The target is a YozE family protein from Streptomyces.

Target sequence: MSFRAWLVTNHAGEQSPLGDVARDVRDDDEWPDIQFESLREYLEYLNSQDASEDVLDLIEEAWGQYKERDR

Starting minibinder sequence: SREELERFIEALFPILEPVIDIAPSEDPELDARAKKLHRFLVRNAGGPISEEELEELRREFFELLEKFLRRKAAEEEQ

This is the structural model for those sequences.
């Protein structure tokens, strides 16, 4: 499962800043067709979309959860 | 040159990302510094970087690399 799909599945229903980010990621119809495989690729894309520092911080935290998800 | 700068920056990412994947409880200072440097590269890799910023980037990177390699060497002794 990709990080984007995981983020949407796990957080898009939350009433929280991370939930807001997950819903924005879900609804982003400009998301490239390329499958991202690294944190760098996600941060570069979101930075290109003028995402705030708070959004990038939330993505970094969620990435850590994603890397640990099968423990 | 720009090409050399770009190659240097591209080489840093695969070195930094394993450092970032270390659990923060293992070495929180190293983790925080690696994340800060990684975020800086993400923001600036495609744009101009001043000579002053490049010198600081180089200095910070080699300090992080030395700490990371020293940590890895200690783990292998066990």
């Amino acid at each position: 499962m990709s990080f984007r799909a995981w983020l949407v599945t796990n957080h898009a229903g939350e009433q929280s800043p991370l939930g807001d980010v997950a819903r924005d990621v879900r609804d982003d119809d400009e998301w490239p067709d390329i499958q991202f495989e690294s944190l760098r690729e996600y941060l570069e894309y979101l930075n290109s979309q003028d995402a705030s520092e708070d959004v990038l911080d939330l993505i970094e935290e969620a990435w850590g959860q994603y890397k640990e998800r099968d423990r | 040159s720009r090409e050399e700068l770009e190659r240097f920056i591209e080489a840093l990412f695969p070195i930094l990302e394993p450092v970032i994947d270390i659990a923060p409880s293992e070495d929180p200072e190293l983790d925080a510094r690696a994340k800060k440097l990684h975020r800086f590269l993400v923001r600036n890799a495609g744009g101009p970087i001043s000579e002053e910023e490049l010198e600081e980037l180089r200095r910070e990177f080699f300090e992080l690399l030395e700490k990371f390699l020293r940590r890895k060497a200690a783990e292998e002794e066990q």

Every structure and binding outcome described here comes from computational prediction, and none has been measured.

The first variant puts E17Q in the binder's first helix and R39I in its second. The starting design has no reliable placement on the target, so neither original residue has contacts to report. The variant scores below the start. It has no dependable pose either, which leaves the drop unexplained.

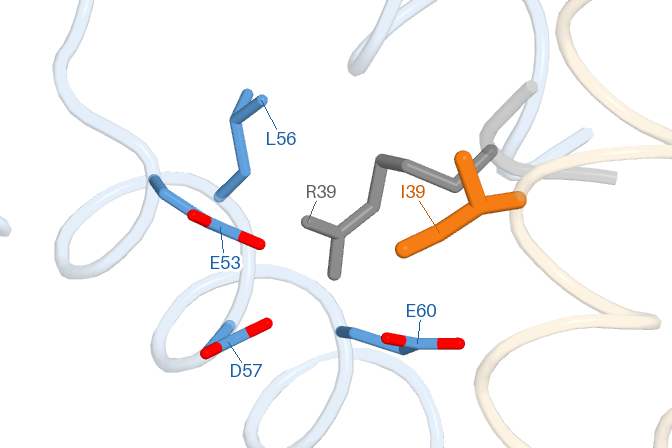
R39I near target residues E53, L56, D57 and E60, with the old side chain in gray, the new one in orange and the target's residues in blue. Throughout, dashed lines are the polar contacts of just the one model drawn; the text goes by what most predictions agree on, which may be fewer bonds.

R39E and V42H change the second helix of the starting design, again at positions without known partners. The pair is computed to be unfavorable. The model still cannot place the binder with confidence, and the start remains the parent, the design on which the next variant is built.

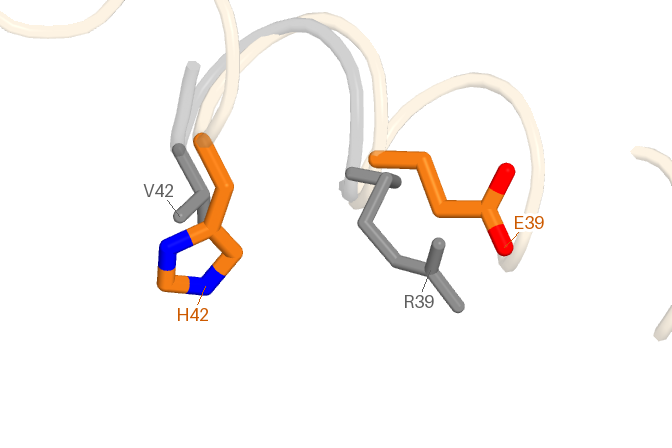
R39E and V42H, with the old binder overlaid on the new pose and no target residue close enough to draw.

A45K and S50D add charges at two binder loop positions with no established contacts. This variant scores far above the start and becomes the parent. The binder now has a defined pose, with K45 near the target's like-charged R40 and D50 making no consistent contact. Those contacts do not explain the gain, and neither substitution can take the credit alone.

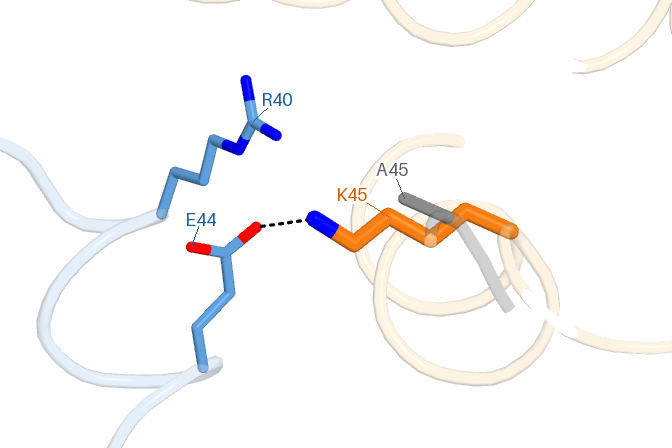
A45K beside target residues R40 and E44.

In the first helix, P24Y replaces a proline that rests against the target's G64 and E68. The substitution is predicted to stabilize the complex and is carried forward. Y24 lies across the target's E61, G64, Q65 and E68 and hydrogen bonds to E61. Glycine has no side chain, so G64 probably leaves a shallow spot that suits a flat ring. Elsewhere, the binder's E17 and R39 gain hydrogen bonds to the target backbone at R40 and E53, respectively, while its A23 and the backbone of its S25 give up contacts.

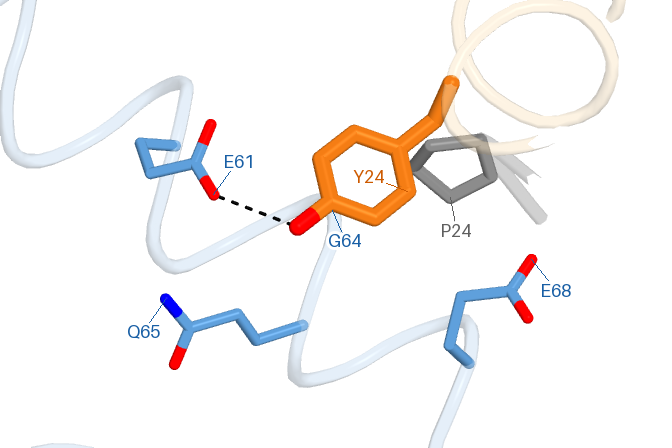
P24Y with target residues E61, G64, Q65 and E68.

F13Q and K35Y replace a ring that lies against the target's R40 and a lysine that touches its E60. Together they are predicted to impair binding severely. No reliable pose remains. Losing aromatic packing on the arginine could be responsible, as could losing a positive charge beside the glutamate.

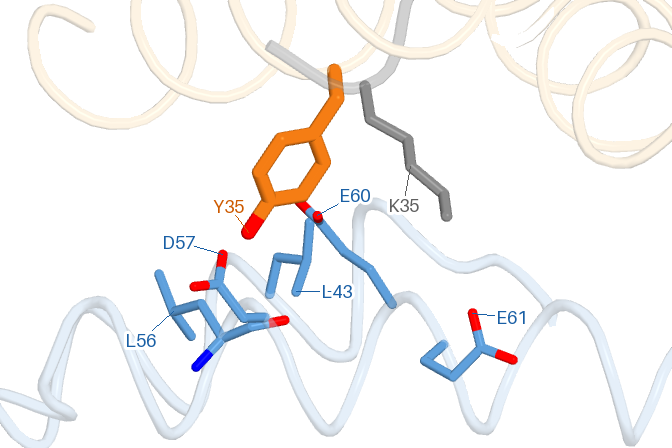
K35Y overlaid on the parent's pose, with target residues L43, L56, D57, E60 and E61.

Next come E17Y and D21T. The binder's E17 hydrogen bonds to the backbone of target R40, while its D21 hydrogen bonds to target W63 and forms a salt bridge with target K67. The variant scores far below the parent. Its position on the target becomes uncertain, suggesting that one or both carboxylates help anchor the first helix.

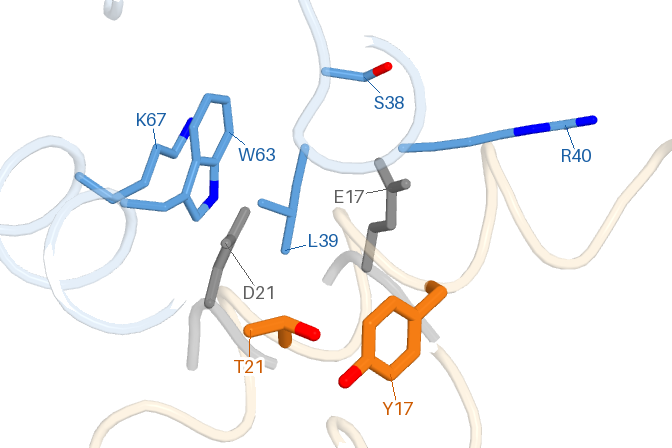
E17Y and D21T overlaid on the parent's pose, with target residues S38, L39, R40, W63 and K67.

Pairing E10W with E17Y changes two glutamates that engage the target's R40, E10 through a salt bridge and E17 through its backbone. This combination is computed to be highly unfavorable. The binder again has no settled placement, plausibly because bulky, uncharged rings cannot reproduce those polar interactions.

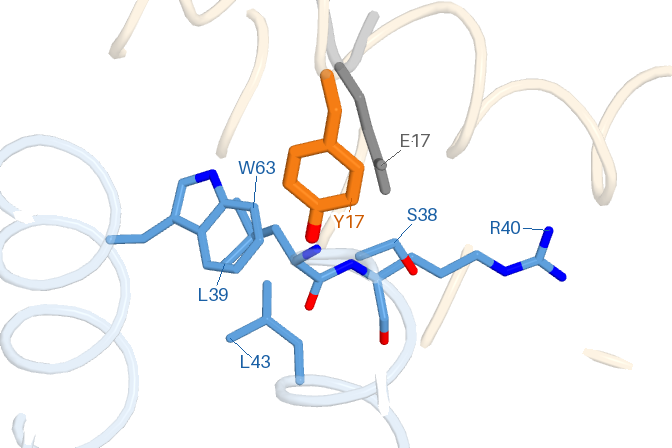
E17Y overlaid on the parent's pose, with target residues S38, L39, R40, L43 and W63.

F13Y adds a hydroxyl to the ring beside the target's R40, and D31Y replaces a second-helix aspartate with no lasting contact. The pair is predicted to improve binding, and both substitutions join the parent. Y13 stays against R40, while Y31 only grazes the target's E61 and E60. The binder's K35 gains a salt bridge to target E60, and its K45 now leans on target E44 and is clear of R40, although its R39 loses some contacts. The benefit may come from these small rearrangements, but it cannot be assigned to either tyrosine.

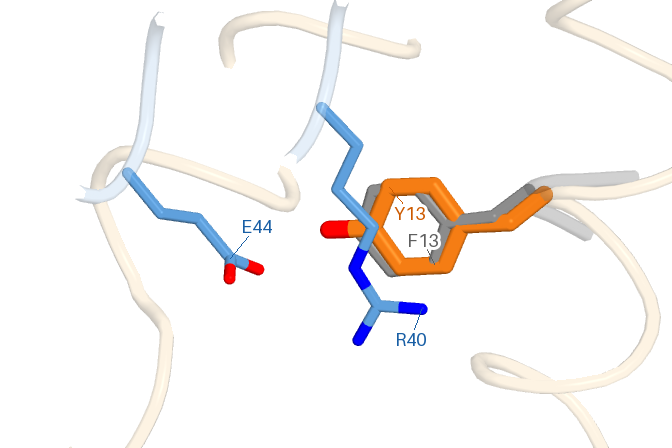
F13Y next to target residues R40 and E44.

D21T returns alongside K45P, altering the aspartate that holds the target's W63 and K67 and the loop lysine that forms a salt bridge with its E44. The substitutions are predicted to destabilize the complex greatly. The model finds no trustworthy pose. Neither new residue can form a salt bridge, and proline may also reshape the loop.

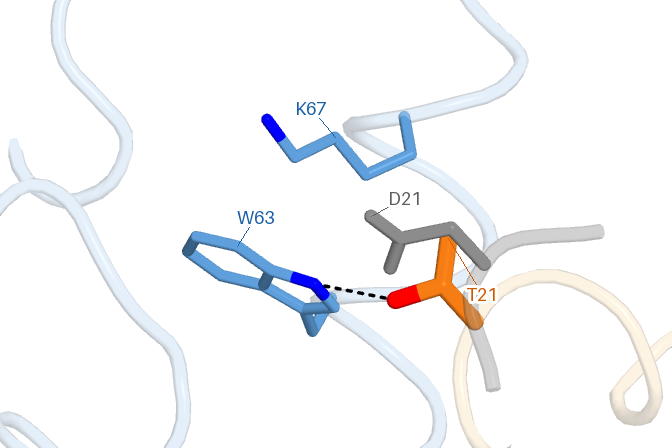
D21T with target residues W63 and K67.

H38F changes a second-helix histidine that sits against the target's L39 and R40. It scores below the parent. F38 keeps those neighbors and also reaches target L43, and new contacts appear with the target's N47 and R71, but the binder's E17 loses its hold on R40. The added contacts apparently do not make up for that loss.

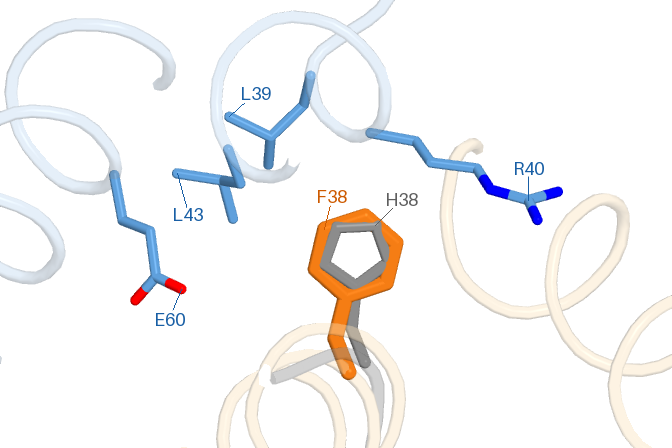
H38F among target residues L39, R40, L43 and E60.

E10D shortens the glutamate paired with the target's R40, while S25F replaces a serine hydrogen bonded to its E68. The result is computed to be strongly unfavorable. D10 no longer makes steady contact, probably for lack of reach. F25 lies against the target's E68 and R71 without the hydrogen bond, and the binder's I20 and Y24 both lose packing, so the larger side chain may also be nudging the helix out of place.

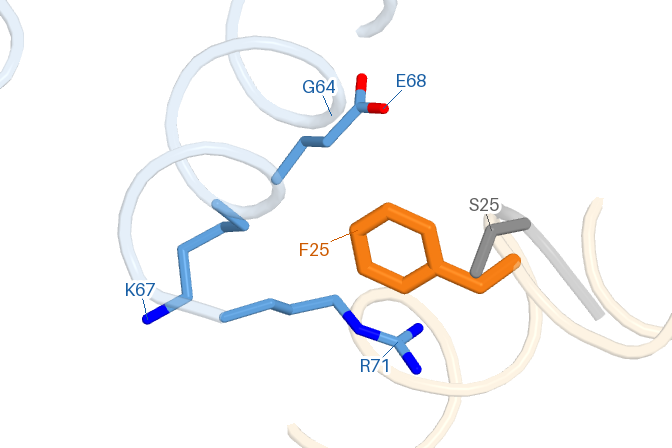
S25F with target residues G64, K67, E68 and R71.

In the first helix, I9L alters a residue with no regular target partner, and Y13L replaces the ring on the target's R40. Predicted binding is sharply impaired. L9 likewise has no partner and L13 still touches R40, but the binder's E10 loses its salt bridge, and its K45 is again close to R40. An aromatic ring at position 13 may help hold the arginine where E10 can reach it.

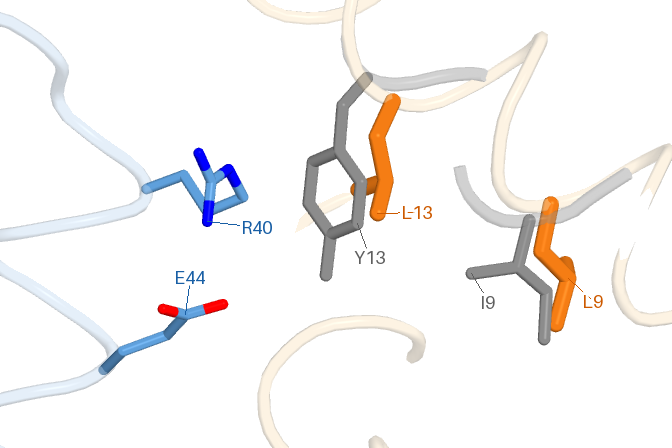
Y13L and I9L, shown with target residues R40 and E44.

E17D and D21E preserve charge while shortening the side chain that meets the target's R40 backbone and lengthening the one that meets its W63 and K67. The variant scores far below the parent. D17 only brushes target S38 and R40, and E21 keeps the W63 hydrogen bond but loses the K67 salt bridge. The binder's I20 and R43 also let go of target L39 and N47, respectively. Length seems to matter at one or both positions, even when the charge is unchanged.

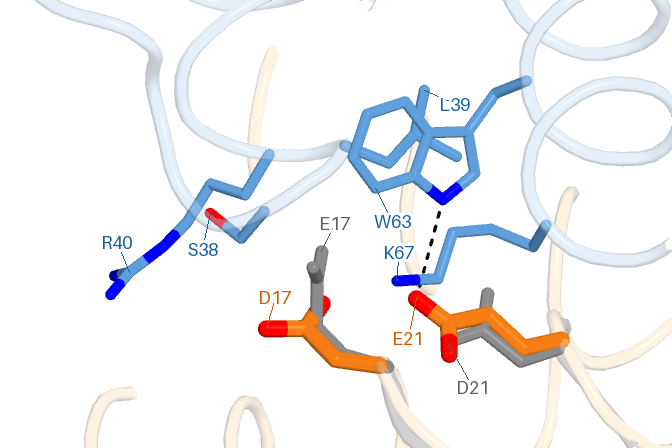
D21E and E17D with target residues S38, L39, R40, W63 and K67.

Y13Q and Y24H replace the tyrosine on the target's R40 and the tyrosine spanning its E61, G64 and E68. They are predicted to destabilize the complex substantially. Q13 makes no persistent contact, H24 touches only G64, and the salt bridge from the binder's E10 disappears again. The smaller side chains probably cover too little of these patches, though their effects cannot be separated.

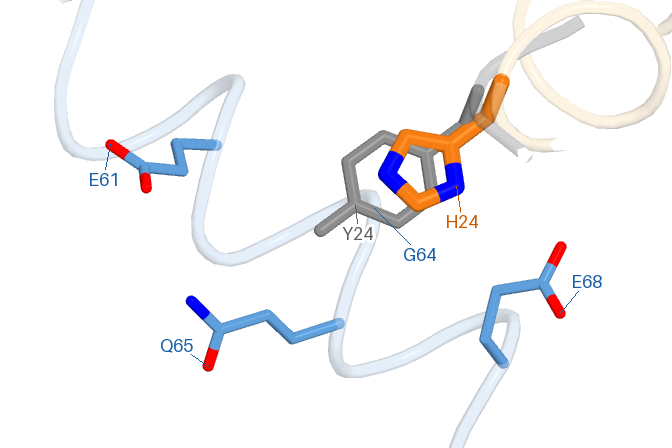
Y24H facing target residues E61, G64, Q65 and E68.

Another variant combines E17D, at the contact with the target's R40 backbone, with Y24I, at the ring over its G64. This pair is computed to be very unfavorable. The binder cannot be placed reliably. Aspartate may again fall short, and branched isoleucine offers neither tyrosine's flat face nor its hydroxyl.

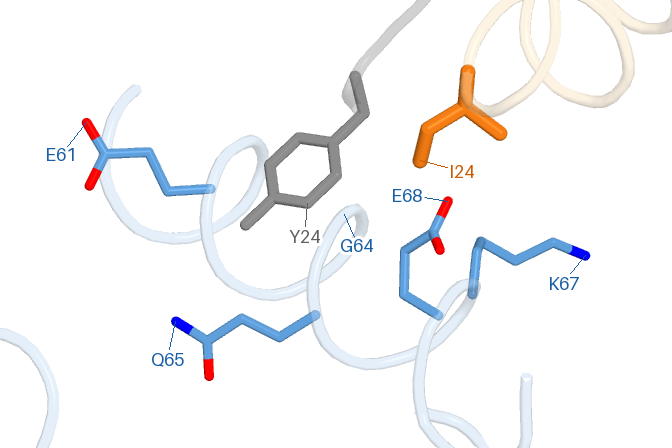
Y24I with target residues E61, G64, Q65, K67 and E68.

V42K changes a second-helix valine nestled against the target's L43 and E44. On its own, it is predicted to impair binding severely. No convincing pose survives. Although E44 might seem a good partner for lysine, the likelier reading is that this spot beside a leucine needs a compact, nonpolar side chain.

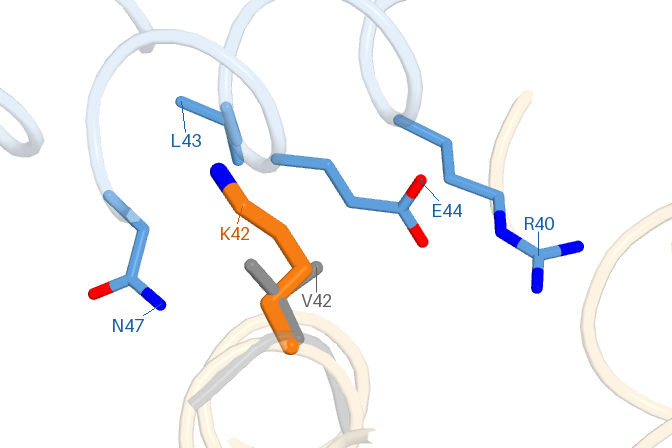
V42K overlaid on the parent's pose, with target residues R40, L43, E44 and N47.

S25N puts an amide in place of the serine hydroxyl that hydrogen bonds to the target's E68. It scores about level with the parent, which keeps its serine. N25 preserves the hydrogen bond and adds some packing against E68, suggesting that either small polar residue can serve here.

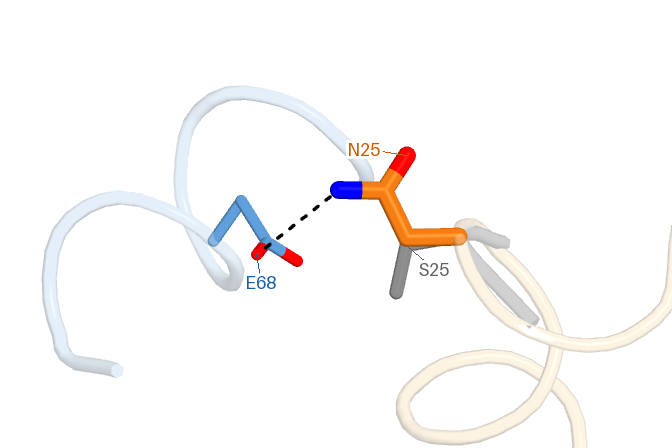
S25N beside target residue E68.

E10F and Y13L place hydrophobic residues where the binder has a salt bridge and a ring against the target's R40. The computed effect is strongly unfavorable. Neither new side chain keeps a stable contact, and the binder's K45 loses its packing on target E44 and sits near R40. Hydrophobic bulk appears to be a poor substitute for the acid and ring together.

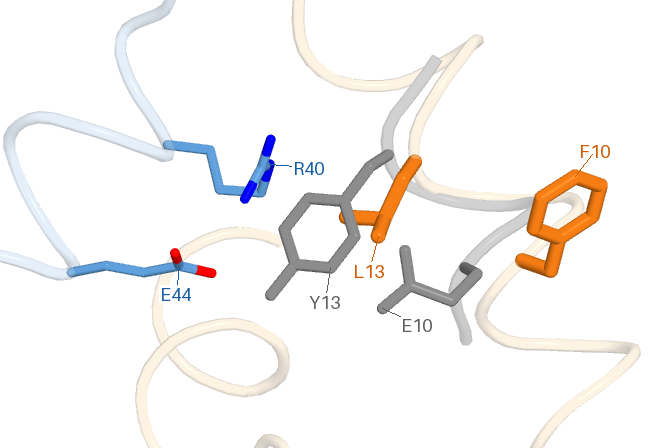
Y13L and E10F with target residues R40 and E44.

Y13K changes only the tyrosine lying against the target's R40. The variant scores far below the parent. K13 still touches R40 but brings a positive charge right beside it. The binder also loses the salt bridge from E10, the packing of I20 on target L39 and the hydrogen bond from S25 to target E68. Charge repulsion probably adds to the cost of removing the ring.

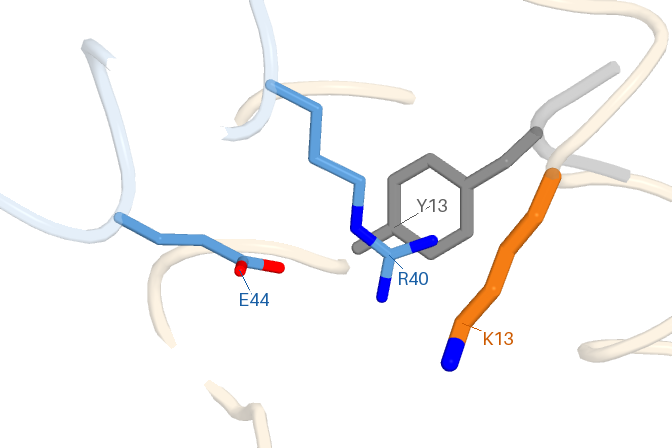
Y13K near target residues R40 and E44.

The best design overall carries A45K, S50D, P24Y, F13Y and D31Y. It scores far above the start and has a confidently predicted interface.

Final sequence: SREELERFIEALYPILEPVIDIAYSEDPELYARAKKLHRFLVRNKGGPIDEEELEELRREFFELLEKFLRRKAAEEEQ

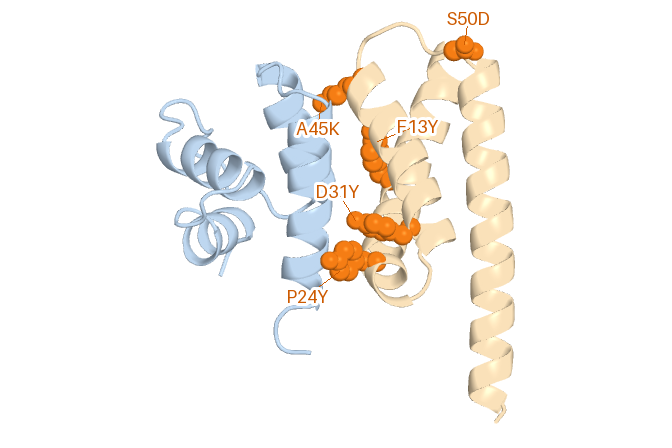
The whole final complex, with the target in pale blue, the binder in pale orange and the side chains that differ from the start as orange spheres.

The predictions favor a binder whose first helix surrounds the target's R40, with a glutamate at position 10 for the salt bridge, an aromatic ring at 13 and a glutamate at 17 to reach the backbone. Farther along, they favor nonpolar I20 against target L39, an aspartate at 21 for target W63 and K67, and a small polar residue at 25 for target E68. Tyrosine at 24, lying over the target's G64 and hydrogen bonding to its E61, is the only gain traced to a single substitution.

On the binder's second helix, the modelled interface prefers histidine to phenylalanine at 38, and a compact valine at 42 against the target's L43 and E44. Positive side chains meet the target's acids: the binder's K35 pairs with E60, its R39 with E53, D57 and E60, its R43 with E53, and its loop residue K45 with E44. D50 and Y31 arrive alongside other substitutions and make little or no contact, so their own value is unknown.

The clearest things to avoid are lysine at binder position 13 or 42 and, less severely, phenylalanine at 38. Paired substitutions also argue against removing the ring at 13, replacing the tyrosine at 24, or changing the length or charge of the acids at 10, 17 and 21. Against this target, the predictions favor side chains that match their partners in reach and shape as well as in charge.